# Design review: a nanobody against HigA

The starting design is a 118-residue nanobody that sits against killer suppression protein HigA, from Burkholderiales, mainly through its CDR2 loop. All structures and binding outcomes here come from computation, and none has been measured.

Target sequence: MGLEVAFRSKELRSTCESPAKAKRELGEGAAAALRRYLADLEAAETVAELVEMGLDFENCGSKVGLIRFGLSEGRHLYCEVNHQHVPMSGEAVDWSKVSRLKVIHIGGDL

Starting design: EVQLVESGGGLVQPGGSLTLSCAASGFTVSTSNMAWYRQAPGKKRELVAAILNDGFTVYMDSVKGRFTISRDNAKNSVYLQMNSLRAEDTAVYYCARREGYDGREASWGQGTLVTVSS

Numbering is sequential along each chain and follows no antibody scheme. In CDR2, binder Leu52, Phe56 and Val58 cover a target surface that includes Ala48, Val51, Glu52, Phe57 and Trp95, while binder Asn53 and Asp54 hydrogen-bond to target Asn59. Framework Leu47 rests on target Glu52, and CDR1 Asn33 hydrogen-bonds to target Asp56 and the Phe57 backbone. In CDR3, Arg98 bonds to the backbone of target Gly54 and Leu55, and Arg104 forms a salt bridge with target Asp40 while lying near the like-charged target Arg36.

Each mutant is made from, and compared with, the best design so far, called the incumbent.

## 1. F56Y and R98L

Pairing F56Y in CDR2 with R98L in CDR3 ranks worse than the starting design. Binder Phe56 had lain against target Ala48, Asp94, Trp95 and Ser96, and a leucine side chain cannot replace the hydrogen bonds from binder Arg98. The mutant has no reliable pose, however, and either substitution could be responsible.

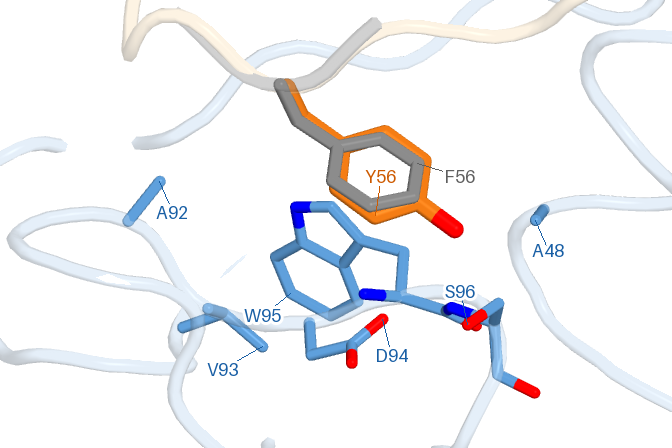
F56Y, overlaid on the earlier pose near target Ala48, Asp94 and Trp95, with the old side chain gray, the new one orange and target residues blue. Only one of the repeated predictions is pictured each time, with dashes for its possible hydrogen bonds; the discussion ignores those that don't recur across predictions.

## 2. V58W

V58W in CDR2 ranks better and becomes the incumbent. Tryptophan meets the same target residues as valine, Val51 and Glu52, but its broad ring probably covers this piece of helix more fully. The gain comes despite binder Arg98 losing its bond to the target Gly54 backbone.

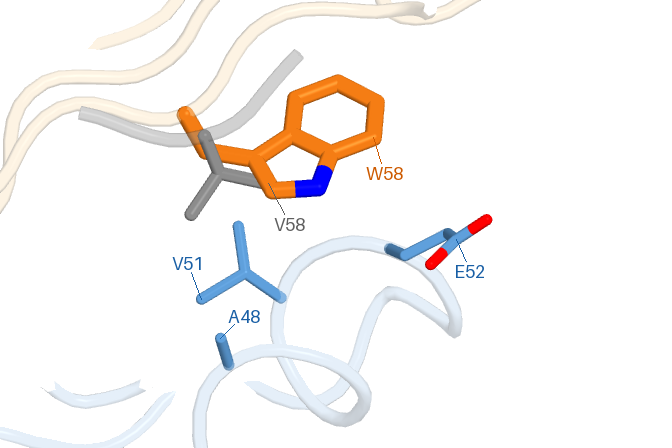
V58W beside target Ala48, Val51 and Glu52.

## 3. D54R and F56V

With D54R and F56V, both in CDR2, the mutant ranks far worse. It gives up binder Asp54, which hydrogen-bonds to target Asn59 and Trp95, along with the ring of binder Phe56. No dependable pose emerges to show which loss matters more.

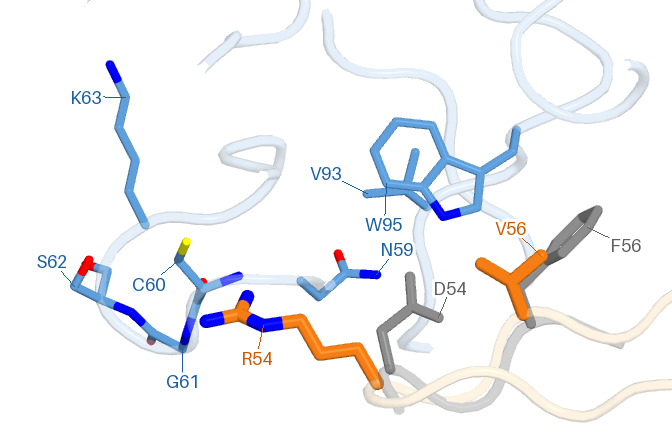
D54R and F56V, overlaid on the earlier pose near target Asn59, Val93 and Trp95.

## 4. F56V

F56V alone also ranks far worse, so it is damaging even without D54R. Valine is hydrophobic but probably too short to replace the ring against target Ala48, Asp94 and Trp95. The mutant's placement is again uncertain.

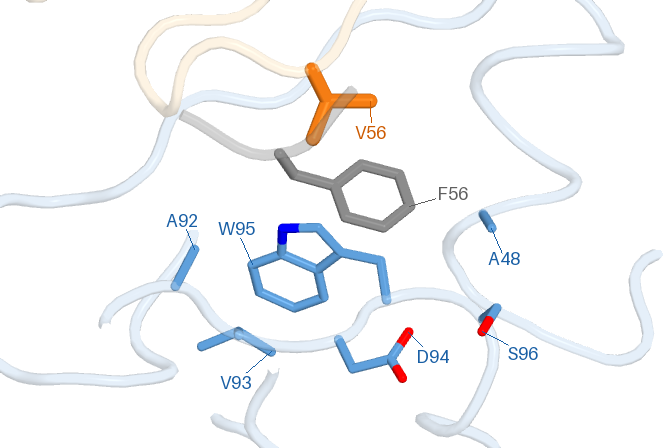
F56V beside target Ala48, Asp94 and Trp95.

## 5. E99K and Y101W

The CDR3 substitutions E99K and Y101W leave the ranking about level and are not kept. Binder residue 99 only grazes target Asp56, whichever charge it carries. Binder Tyr101 had contacted target Arg36, Tyr37, Asp40 and Leu55, with a hydrogen bond to Asp40. Tryptophan instead meets target Asp56, Phe57, Glu58 and Phe69 and bonds to the Asp56 backbone, while binder Asp54 loses its bond to target Asn59. Gains and losses may cancel.

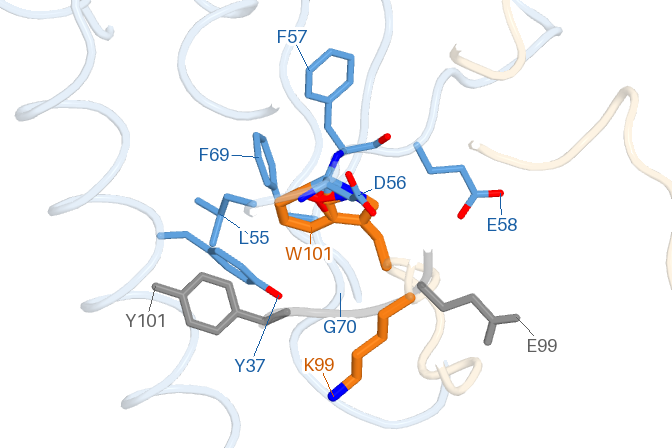
Y101W and E99K near target Asp56, Phe57 and Phe69, with the old binder overlaid on the new pose.

## 6. D54W and E99R

Combining D54W in CDR2 with E99R in CDR3 ranks better, and both are carried forward. Binder Trp54 trades aspartate's hydrogen bonds for one to the target Phe57 backbone, and lies against target Phe57, Glu58, Asn59 and Trp95. Its indole offers both a wide face and a hydrogen-bond donor, which plausibly suits this partly aromatic, partly polar patch. Binder Arg99 makes no lasting contact, so Trp54 is the likelier contributor, though this mutant does not separate them.

Nearby, binder Asn33 and Leu52 settle against target Asp56, and binder Leu47 against target Glu52. Binder Asn33 and Asn53 lose bonds to the target backbone, and Leu52 leaves target Val51.

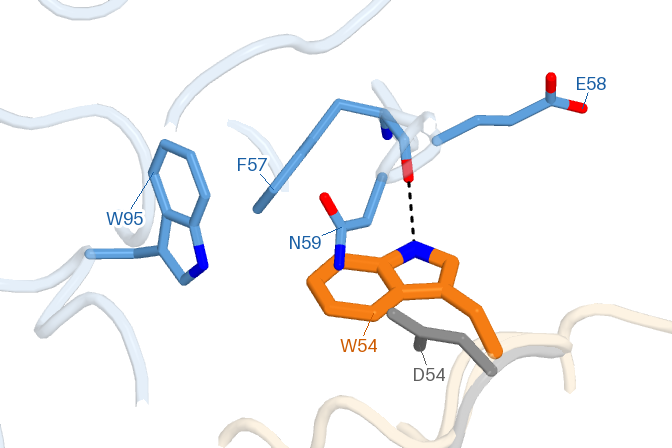
D54W near target Phe57, Glu58, Asn59 and Trp95, with the old binder overlaid on the new pose.

## 7. T31S

T31S in CDR1 ranks about the same, and the incumbent stays. Neither threonine nor serine holds a steady contact with the target, which fits the lack of effect.

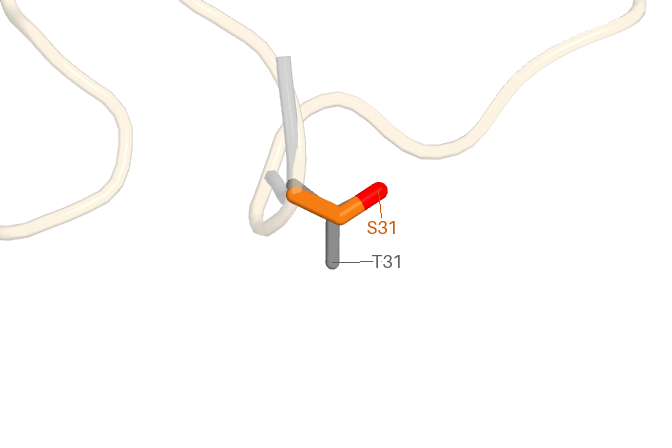
T31S, with no target residue close enough to draw.

## 8. W54Q

The CDR2 mutant W54Q ranks far worse. Glutamine keeps contact only with target Asn59, losing Phe57, Glu58 and Trp95. Binder Leu47, Leu52 and Phe56 also lose packing, although Asn53 regains its bond to the target Asn59 backbone. The indole may help seat its neighbors.

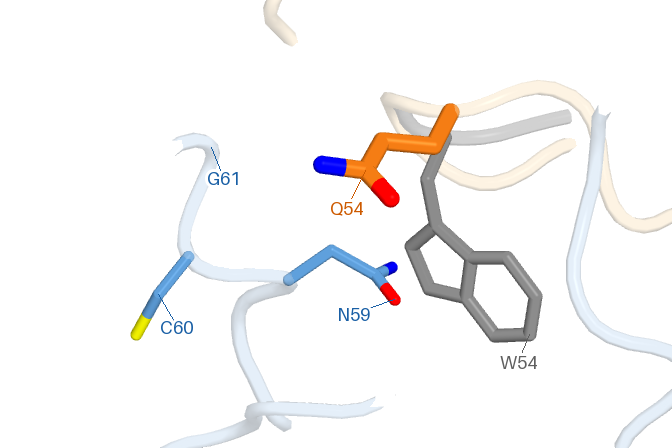
W54Q near target Asn59, Cys60 and Gly61, with the old binder overlaid on the new pose.

## 9. L52K and Y101H

L52K in CDR2 and Y101H in CDR3 together rank far worse. In the incumbent, binder Leu52 rests on target Asp56 and Phe57, while binder Tyr101 now touches target Ser72 and Glu73 and makes a backbone hydrogen bond with target Tyr37. Burying a charge beside target Phe57 could be costly, but with paired substitutions and no trustworthy pose, the cause stays open.

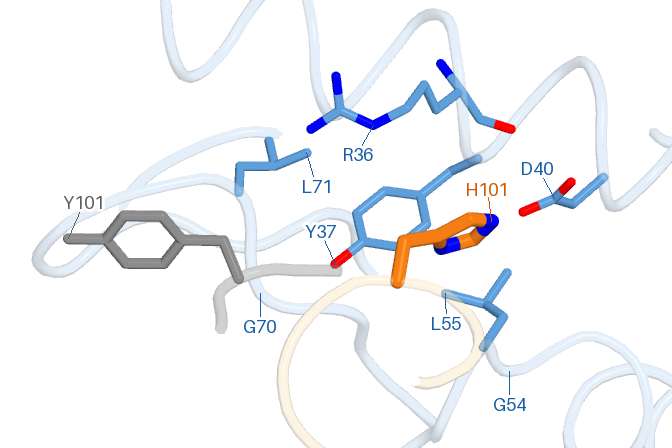
Y101H, overlaid on the earlier pose near target Arg36, Tyr37 and Asp40.

## 10. W54R and W58V

Replacing both CDR2 tryptophans, through W54R and W58V, ranks far worse. One ring had covered the target loop around Phe57 and the other target Ala48, Val51 and Glu52. Losing that packing is a likely cause, although the mutant cannot be placed with confidence.

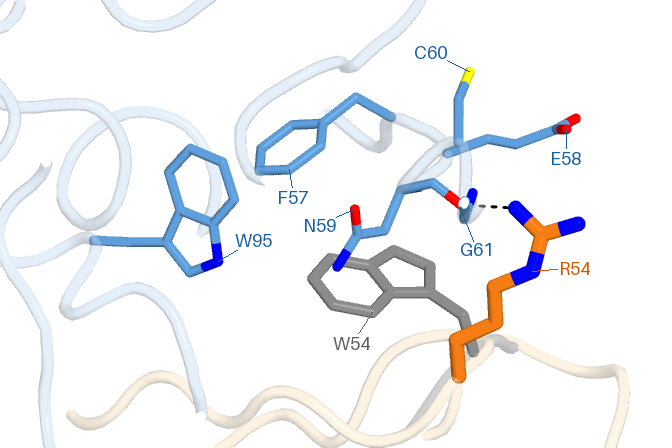
W54R beside target Phe57, Glu58, Asn59 and Trp95.

## 11. W58Y and Y101S

The mutant carrying W58Y in CDR2 and Y101S in CDR3 ranks better and takes over as incumbent. Binder Tyr58 keeps the packing against target Ala48, Val51 and Glu52 and adds a hydrogen bond to Glu52, presumably through its hydroxyl. Binder Ser101 gives up tyrosine's contacts and only brushes target Glu58 and Gly70. Binder Arg98 gains packing against target Asp56, and binder Arg104 is no longer close to target Arg36, which may ease repulsion. Either substitution, or both, could supply the gain.

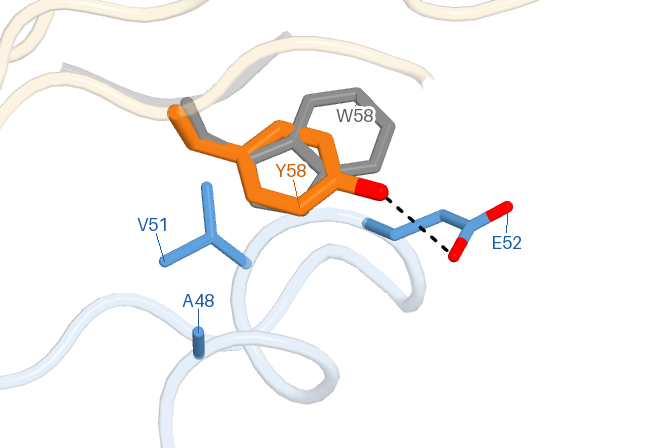
W58Y beside target Ala48, Val51 and Glu52.

## 12. W54Q

Repeated on the new incumbent, W54Q again ranks far worse. This time no reliable pose appears, consistent with the interface depending on the indole's contacts with target Phe57, Glu58, Asn59 and Trp95.

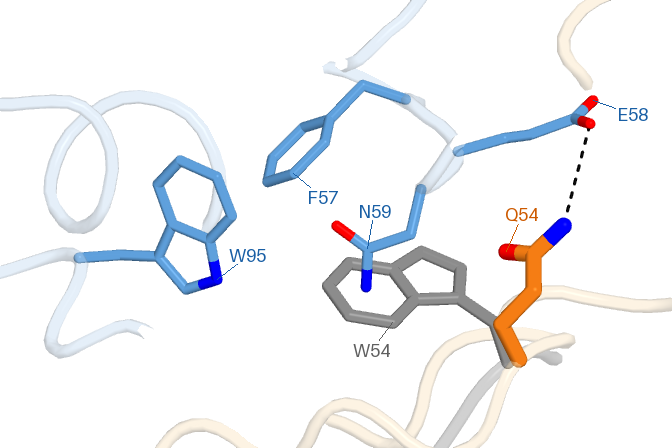
W54Q beside target Phe57, Glu58, Asn59 and Trp95.

## 13. Y58V

Y58V restores the original CDR2 valine and ranks far worse. Valine still touches target Val51 and Glu52 but loses Ala48 and the hydrogen bond to Glu52, while binder Leu52 shifts from target Phe57 to Val51. Together with mutant 2, this suggests that the helix favors the reach of an aromatic ring.

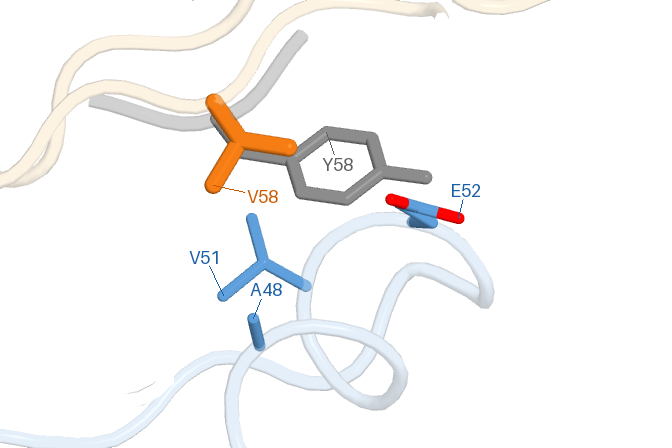
Y58V beside target Ala48, Val51 and Glu52.

## 14. W54N

With W54N in CDR2, the design ranks far worse. Asparagine only skims target Phe57, Glu58 and Asn59, losing the backbone bond and the contact with target Trp95. Binder Arg98 also loses its packing against target Asp56. As with glutamine, an amide seems unable to stand in for the large ring.

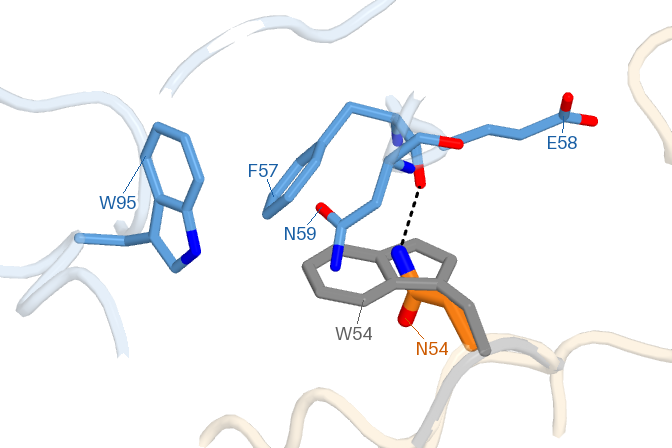
W54N beside target Phe57, Glu58, Asn59 and Trp95.

## 15. F56Y and R98N

F56Y in CDR2 with R98N in CDR3 ranks far worse. The incumbent's Phe56 sits among target Ala48, Val51, Phe57 and Trp95, where a hydroxyl may be unwelcome. Its Arg98 forms a salt bridge with target Asp56 and bonds to the target Val51 backbone, and asparagine lacks that charge and reach. The mutant has no dependable pose, and neither substitution can be singled out.

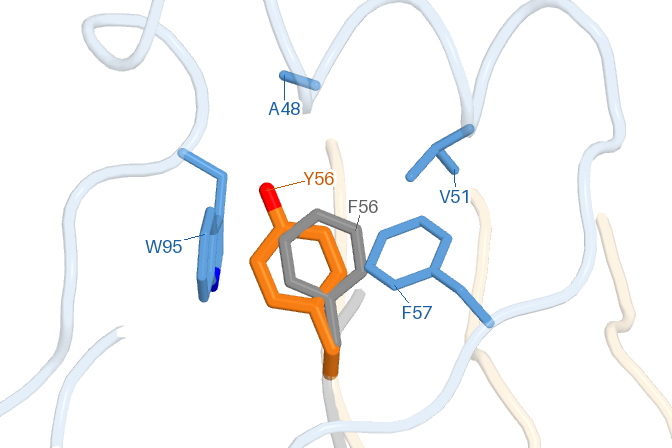
F56Y beside target Ala48, Val51, Phe57 and Trp95.

## 16. W54D and S101Y

Returning to the starting residues through W54D in CDR2 and S101Y in CDR3 ranks far worse. Binder Ser101 has little contact to lose, whereas Trp54 spans target Phe57 to Asn59 and Trp95. The single substitutions at position 54 point to the missing ring, but the pose is uncertain and an effect of S101Y cannot be excluded.

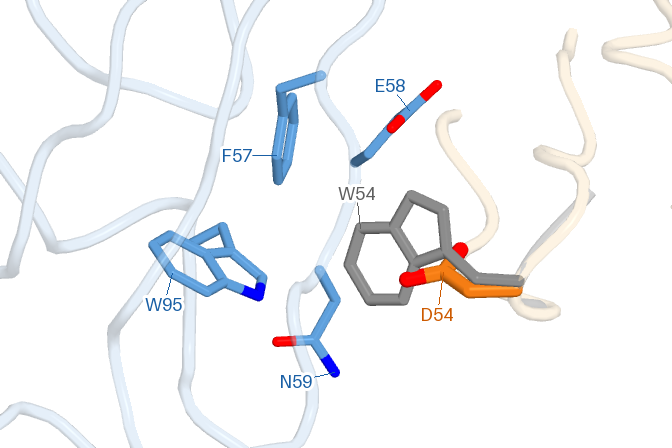
W54D, overlaid on the earlier pose near target Phe57, Glu58, Asn59 and Trp95.

## The final design

Mutant 11 is the best overall. It carries D54W, V58Y, E99R and Y101S relative to the starting design, ranks far better than that design, and has a confidently predicted interface.

Final design: EVQLVESGGGLVQPGGSLTLSCAASGFTVSTSNMAWYRQAPGKKRELVAAILNWGFTYYMDSVKGRFTISRDNAKNSVYLQMNSLRAEDTAVYYCARRRGSDGREASWGQGTLVTVSS

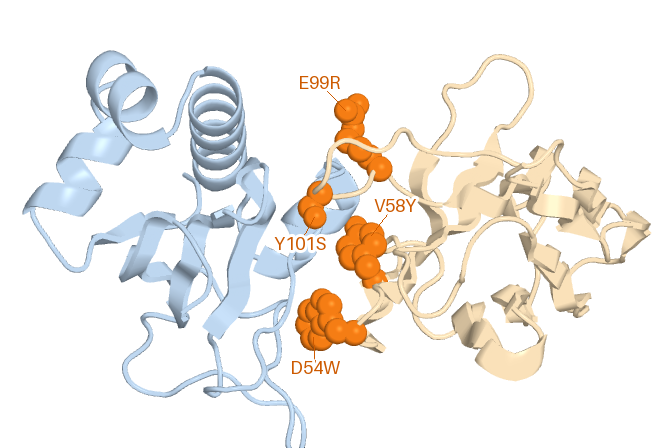
The final complex, with the target pale blue, the binder pale orange and side chains that differ from the start as orange spheres.

## What this target wants

The predictions favor aromatic CDR2 side chains spread across the target helix at Ala48 to Glu52, the loop at Phe57 to Asn59, and Trp95. Binder position 54 does best with tryptophan, which combines broad packing with a bond to the target backbone. Position 56 favors phenylalanine in a largely nonpolar site. Position 58 favors a ring, with tyrosine also able to hydrogen-bond to target Glu52.

Around this core, binder Asn33, Leu52 and Arg98 engage target Asp56, and binder Leu47 rests on the helix. Keeping them is reasonable but less well supported, since Leu52 and Arg98 change only in paired substitutions and the others are untested. Positions 31, 99 and 101 make little or no contact in the final model.

For predicted binding, the clearest things to avoid are smaller polar residues at position 54 and valine in place of the ring at 56 or 58.